Our target was a DUF4974 domain-containing protein from Emticicia, possibly just one domain of it: MSTHFNRNEEVLHALQKYKVAYTNIAVSEGQKDLTITLEKEADPSNLRQFISYLSALNLHFKSSFQSQTGLLNIIVY

Our starting binder was this nanobody: QVQLQESGGGLVQPGGSLRLSCAASGDIRSFFLMGWYRQSPGKQRELVATITSRGIKYHVYSVKGRFTISRENAKNAWYLQMNSLKPEDTGVYYCHAFGRSGGNSWGQGTQVTVSS

Predicted starting complex, target first:
Amino acid sequence: MSTHFNRNEEVLHALQKYKVAYTNIAVSEGQKDLTITLEKEADPSNLRQFISYLSALNLHFKSSFQSQTGLLNIIVY
Amino acid sequence: QVQLQESGGGLVQPGGSLRLSCAASGDIRSFFLMGWYRQSPGKQRELVATITSRGIKYHVYSVKGRFTISRENAKNAWYLQMNSLKPEDTGVYYCHAFGRSGGNSWGQGTQVTVSS
Repeated sequence: MSTHFNRNEEVLHALQKYKVAYTNIAVSEGQKDLTITLEKEADPSNLRQFISYLSALNLHFKSSFQSQTGLLNIIVY
Repeated sequence: QVQLQESGGGLVQPGGSLRLSCAASGDIRSFFLMGWYRQSPGKQRELVATITSRGIKYHVYSVKGRFTISRENAKNAWYLQMNSLKPEDTGVYYCHAFGRSGGNSWGQGTQVTVSS
């Protein structure tokens, strides 16, 4: 199977590479947004490295709090 | 649309082991992410483990070291090996996948009960 770029696969690979702990992954209808719900105690240093990597790939992302739990979401759009 | 079916759930004593299987009706190489979630009554479904199309595994902290996700492309299946089970692992376990062409697929769920 040939390798090709897929935004969602690269983001998920990076989460593991930088050891960013998460409790949920969701993809919006139509595959536009990838939402990562972080664990409450995700390591801030690992998260910074992950965010720097997303920026280096020229990806668009934002953060928000999940209303029911207060956990931080990273949304790649 | 790919259909998913779980098996391997049951009643087990604390410290015991179970192996869950998720069988897909189609080629699992068409997924970029496969996983397992669980749900206790009255609670939201929570992630347990994922495996990517490249074979990269992730386990949430509460199961790390005890559970192992794996996959077997030739059988169109992925698995959750659950060791050192605790009562707090009790719940309905669902397999889940995201397809490369879009869409989410969920199984129907299999009950896991850890009780003395």

We will number residues sequentially along each chain, without an antibody scheme. Nothing here was measured; every structure and every effect on binding is a prediction.

Let us begin with the site. On one side, the target offered a helix carrying Asn8, Glu9, Glu10, Leu12, His13 and Gln16. On the other, a loop through Ala21 and Tyr22 led into a strand running from Thr23 to Val27.

The nanobody met the helix with CDR1 and CDR2, and its Arg54 and Arg100 formed salt bridges to target Glu10 and Glu9, respectively. Its Tyr58 lay against the loop, while framework residues Tyr37 and Leu47 joined Phe98 of CDR3 along the strand. Each candidate added mutations to the best binder so far, which we will call the working design.

## Candidate 1

With Arg54→Gln + Gly103→His, predicted binding suffered. Arg54 had paired with target Glu10, while Gly103 in CDR3 had no stable contact. The variant could not be placed reliably on the target. Neutral glutamine cannot form a salt bridge, which is a plausible cause, though the two mutations were not separated.

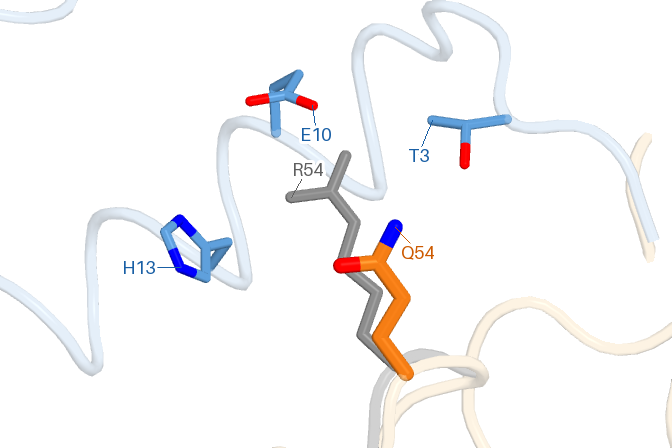
Arg54→Gln overlaid on the earlier pose, with the old side chain gray, the new one orange, and target Thr3, Glu10 and His13 blue. Dashes in these pictures mark polar contacts in a single prediction; the description keeps to bonds found in a majority of the models.

## Candidate 2

Under Phe32→Ile + Asn104→Glu, modelled affinity moved sharply upward, and this became the working design. In CDR1, isoleucine covered target Asn8, Glu9 and Leu12, as phenylalanine had. In CDR3, Asn104 had grazed target Val27, and glutamate found no lasting partner.

Elsewhere, binder Thr52 settled against target Gln16 and binder Arg100 gained a backbone hydrogen bond to target Asn6, while binder Phe98 left target Ala26. Perhaps the smaller side chain at 32 let the loops seat better, but neither mutation can take the credit alone.

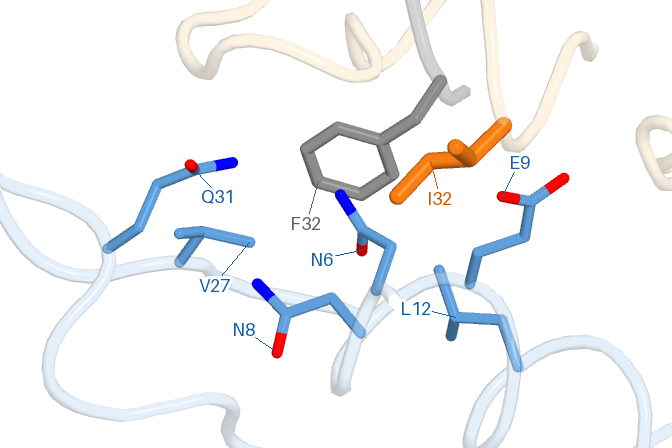
Phe32→Ile, with target Asn8, Glu9 and Leu12.

## Candidate 3

The Ile56→Pro variant was predicted to bind far less tightly than the working design. Proline kept this CDR2 position's contact with target His13 and its backbone hydrogen bond to target Gln16, but no longer packed against that glutamine. Its short, rigid ring probably covered the helix poorly. A hydrogen bond gained between binder Tyr37 and target Asn24 did not compensate.

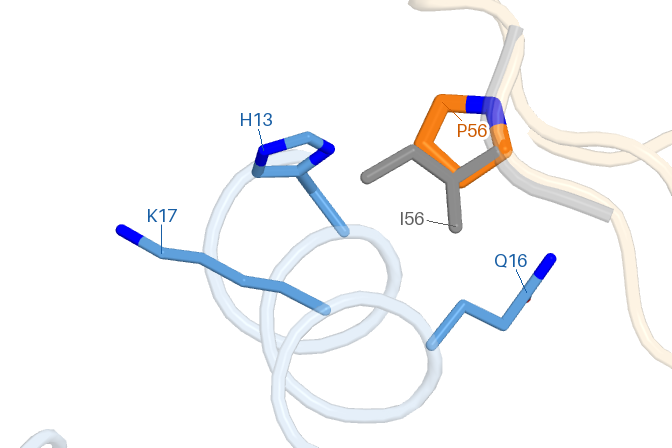
Ile56→Pro, with target His13, Gln16 and Lys17.

## Candidate 4

As for Thr50→Glu + Arg54→Ile, computed binding suffered badly, and no dependable pose emerged. In CDR2, Thr50 had hydrogen-bonded to target Gln16 and Tyr22, and Arg54 had engaged target Glu10 and His13. Either a longer, charged side chain at 50 or the missing positive charge at 54 could have been responsible.

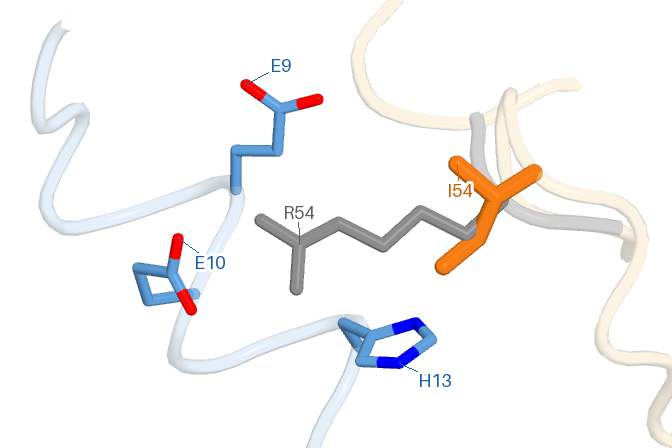
Arg54→Ile overlaid on the earlier pose, with target Glu9, Glu10 and His13.

## Candidate 5

Under Arg54→Tyr, predicted affinity fell steeply. Here we can see position 54 changed alone, and that was enough to leave the binding geometry uncertain. Tyrosine might in principle rest against target His13, but it cannot replace the salt bridge to target Glu10, which suggests that arginine's charge and reach mattered.

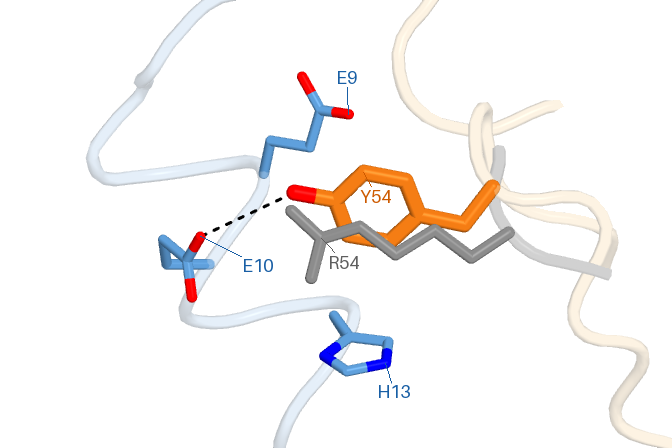
Arg54→Tyr, with target Glu9, Glu10 and His13.

## Candidate 6

The modelled complex with Ile32→Arg + Arg54→Ser was far weaker than that of the working design, and its arrangement was unresolved. A long, charged side chain replaced the isoleucine lying on target Asn8, Glu9 and Leu12, while serine removed the charge facing target Glu10. Since losing Arg54 might explain everything, we learned little about position 32.

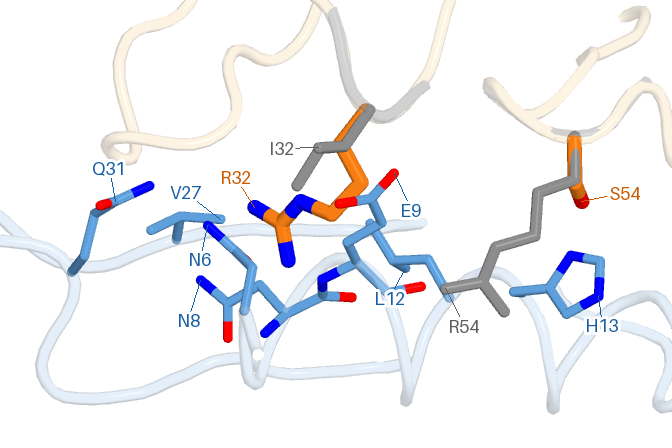
Ile32→Arg + Arg54→Ser overlaid on the earlier pose, with target Asn8, Glu9, Leu12 and His13.

## Candidate 7

With Phe98→Ile, predicted binding improved, and the mutation was carried forward. Isoleucine touched the same strand residues as the ring had, target Ile25 and Val27. The gains came elsewhere: binder Leu33 now packed against target Ile25, and binder Tyr37 hydrogen-bonded to target Asn24. A more compact hydrophobic group may have let these neighbours approach the strand.

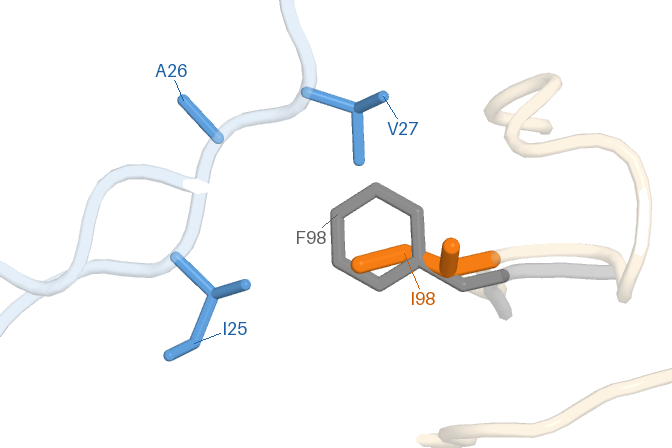
Phe98→Ile, with target Ile25, Ala26 and Val27.

## Candidate 8

Under Tyr58→Ile + Gly102→Ser, computed affinity dropped a long way. Isoleucine still reached target Gln16 and Tyr22, but lost tyrosine's contact with target Ala21 and its hydrogen bond to the Tyr22 backbone. Binder Ile98 also came off target Ile25. Ser102 gained a backbone hydrogen bond to target Gln31, so the missing tyrosine seems the likelier cause.

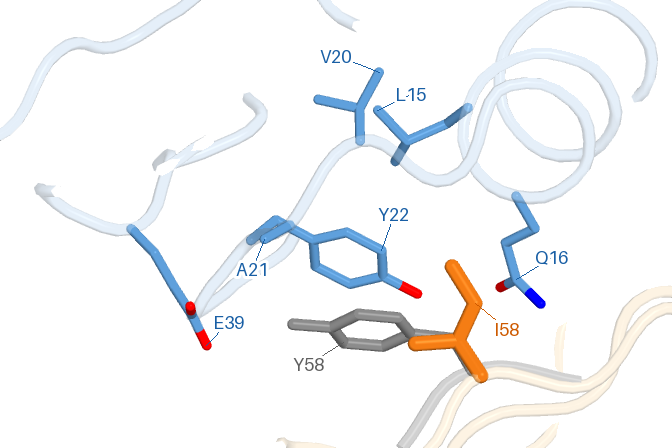
Tyr58→Ile, with target Gln16, Ala21 and Tyr22.

## Candidate 9

The Gly103→Ser variant was expected to bind about as tightly as the working design, and was not kept. Glycine had only brushed target Gln31, and serine made no persistent contact, so there was apparently little to gain or lose.

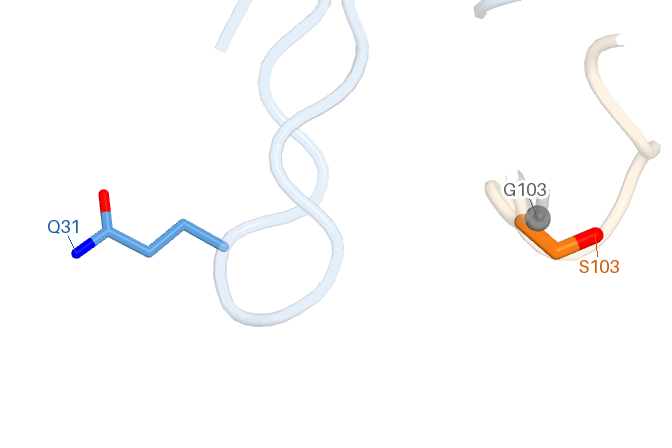
Gly103→Ser, with target Gln31.

## Candidate 10

In the case of Tyr58→Gly + Ser101→His, modelled binding suffered heavily. Glycine gave up the packing on target Ala21 and Tyr22 and the hydrogen bond to that loop, leaving only faint contact with target Gln16. Position 101 lost merely a glancing touch on target Gln31, which again pointed toward Tyr58.

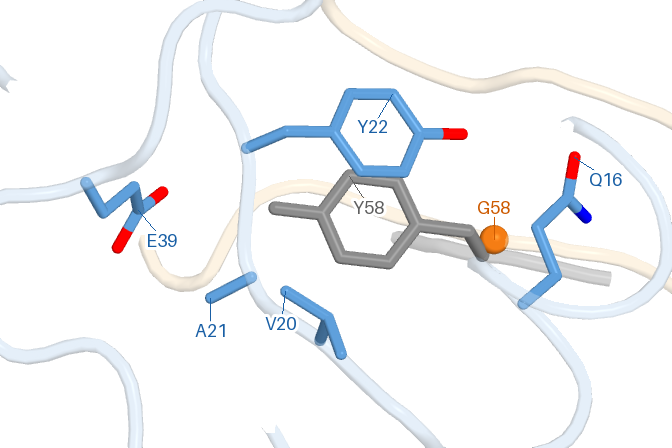
Tyr58→Gly, with target Gln16, Ala21 and Tyr22.

## Candidate 11

Under Thr52→Asp + Ile56→Leu, predicted affinity rose, and both mutations entered the working design. Aspartate stayed against target Gln16 and added a hydrogen bond to target His13, a natural partner for a carboxylate. Leucine preserved isoleucine's contacts and extended to target Lys17.

The binder's Thr50, Ser53 and Arg100 also gained packing on target Tyr22, Glu9 and Asn6, respectively, although its Tyr58 left target Gln16. Fuller coverage of the helix may explain the gain, which belongs to the pair.

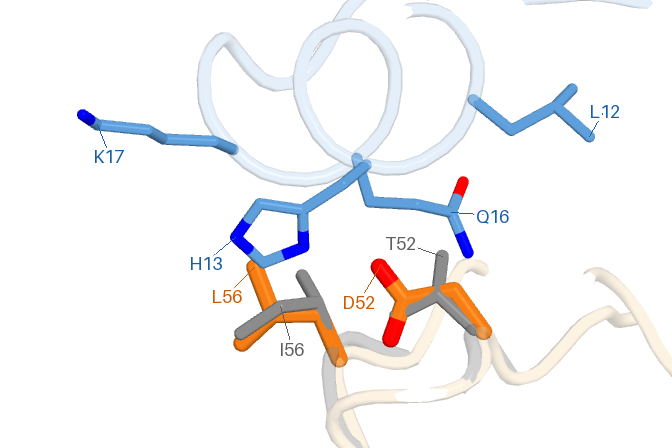
Thr52→Asp + Ile56→Leu, with target Leu12, His13, Gln16 and Lys17.

## Candidate 12

The Thr50→Leu + Leu56→Asn variant was computed to bind far more weakly than the working design, with no trustworthy pose. Leucine at 50 lacked a hydroxyl for hydrogen bonding to target Gln16 and Tyr22, and asparagine at 56 offered less nonpolar surface to target His13, Gln16 and Lys17. Either loss could have mattered.

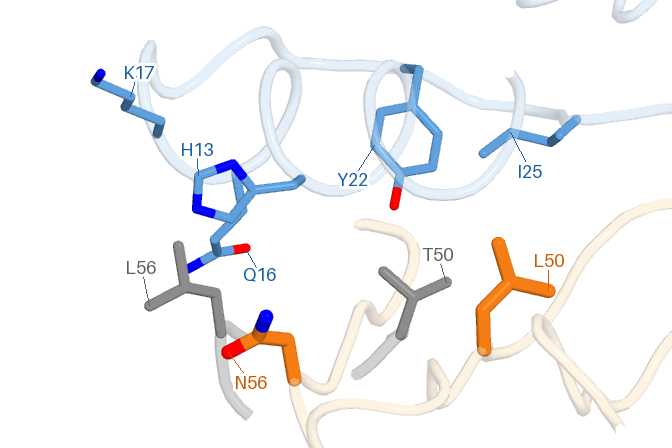
Thr50→Leu + Leu56→Asn, with target His13, Gln16, Lys17 and Tyr22.

## Candidate 13

With Lys57→Thr + Gly102→Asn, predicted binding was essentially unaffected, and the working design stood. Position 57 skimmed target Gln16 before and after, while position 102 traded a marginal contact with target Val27 for one with target Gln31.

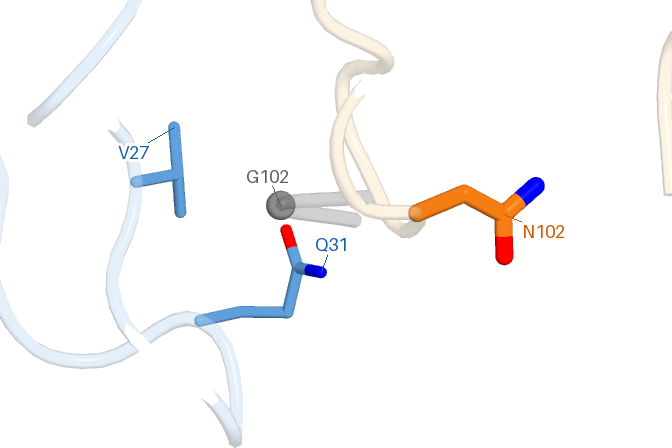
Gly102→Asn, with target Val27 and Gln31.

## Candidate 14

Under Gly99→Leu + Gly103→Thr, modelled affinity hardly moved, and neither mutation was retained. These CDR3 positions had no steady hold on the target in either form. Binder Glu104 gained a hydrogen bond to the backbone of target Val27, without evident benefit.

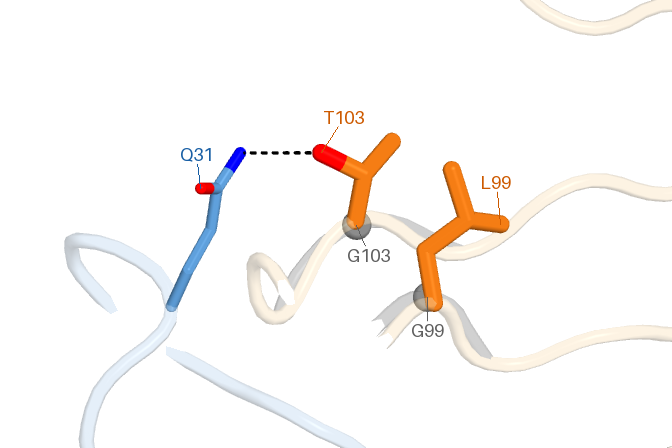
Gly99→Leu + Gly103→Thr, with target Gln31.

## Candidate 15

The Ile98→Trp variant was predicted to bind less tightly than the working design. Tryptophan covered more of the strand, adding target Ala26 to Ile25 and Val27. But binder Leu33 and Tyr37 lost the very contacts they had gained when Ile98 arrived. Bulk here probably held those neighbours away from the target.

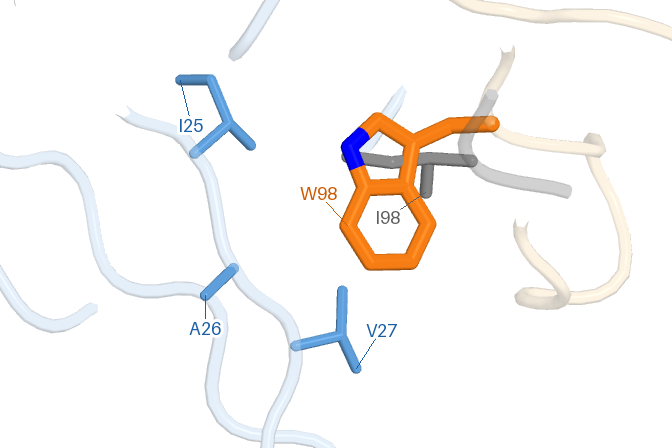
Ile98→Trp, with target Ile25, Ala26 and Val27.

## Candidate 16

As for Lys57→Tyr + Gly102→Arg, computed binding was about the same, so the working design stayed. Tyrosine only grazed target Gln16, as lysine had, and arginine scarcely reached target Gln31. Both positions seemed peripheral enough to tolerate large side chains.

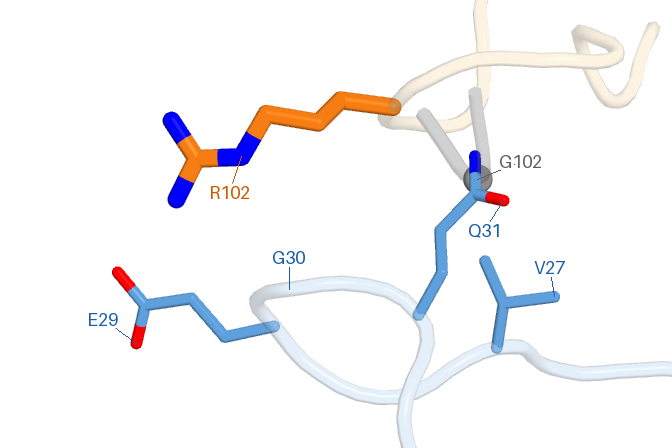
Gly102→Arg, with target Val27, Glu29, Gly30 and Gln31.

## Candidate 17

Under Arg54→Asn + Tyr58→Phe, expected affinity moved far downward, and the binder had no convincing placement. Asparagine removed the charge paired with target Glu10, and phenylalanine lacked the hydroxyl to bond with the backbone of target Tyr22. With Arg54 gone too, we cannot say what that hydroxyl alone was worth.

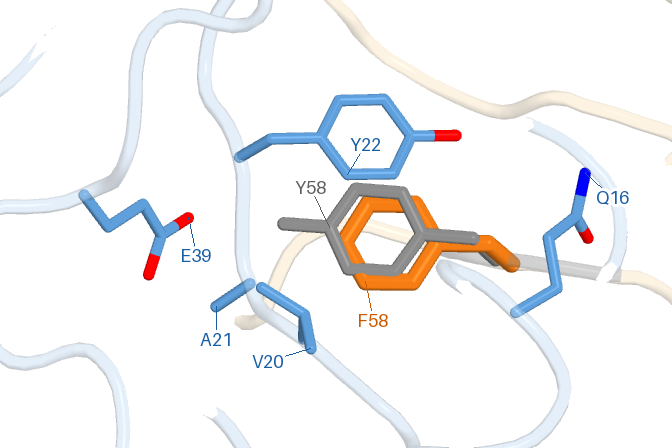
Tyr58→Phe, with target Gln16, Ala21 and Tyr22.

## The final design and its lessons

The best design was candidate 11, carrying Phe32→Ile + Thr52→Asp + Ile56→Leu + Phe98→Ile + Asn104→Glu. It was predicted to bind far better than the start, with a confidently modelled interface.

Here is its sequence: QVQLQESGGGLVQPGGSLRLSCAASGDIRSFILMGWYRQSPGKQRELVATIDSRGLKYHVYSVKGRFTISRENAKNAWYLQMNSLKPEDTGVYYCHAIGRSGGESWGQGTQVTVSS

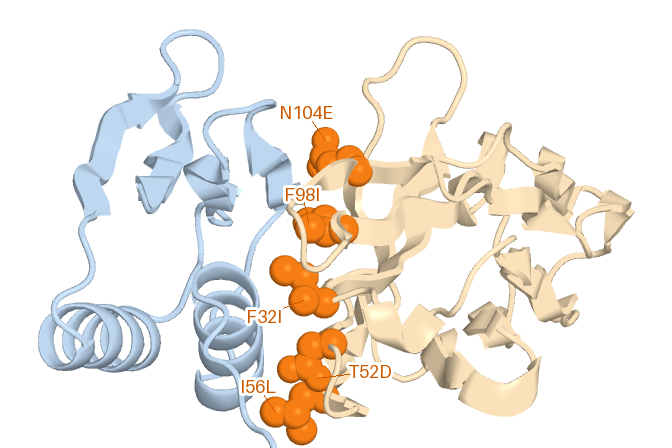
The final complex, with the target pale blue, the binder pale orange, and side chains that differ from the start as orange spheres.

So what did this target want? Along its helix, the predictions favored binder Arg54 opposite target Glu10, and every candidate that replaced it fared worse. They also favored a combination of aliphatic side chains at binder positions 32 and 56 with an aspartate at 52 to engage target His13. Against the target's loop, they favored keeping the binder's small, polar Thr50 and aromatic Tyr58, though neither was changed alone. On the strand, they preferred compact isoleucine at binder position 98 to phenylalanine or tryptophan.

The binder's Leu33, Tyr37, Leu47, Ser53 and Arg100 also carried the interface but were never varied, while changes at 57, 99, 102 and 103 offered no evident gain. The predictions therefore favor preserving the salt bridges and CDR2 hydrogen bonds, and avoiding proline at 56, large rings at 98, and probably longer side chains at 50 or smaller ones at 58.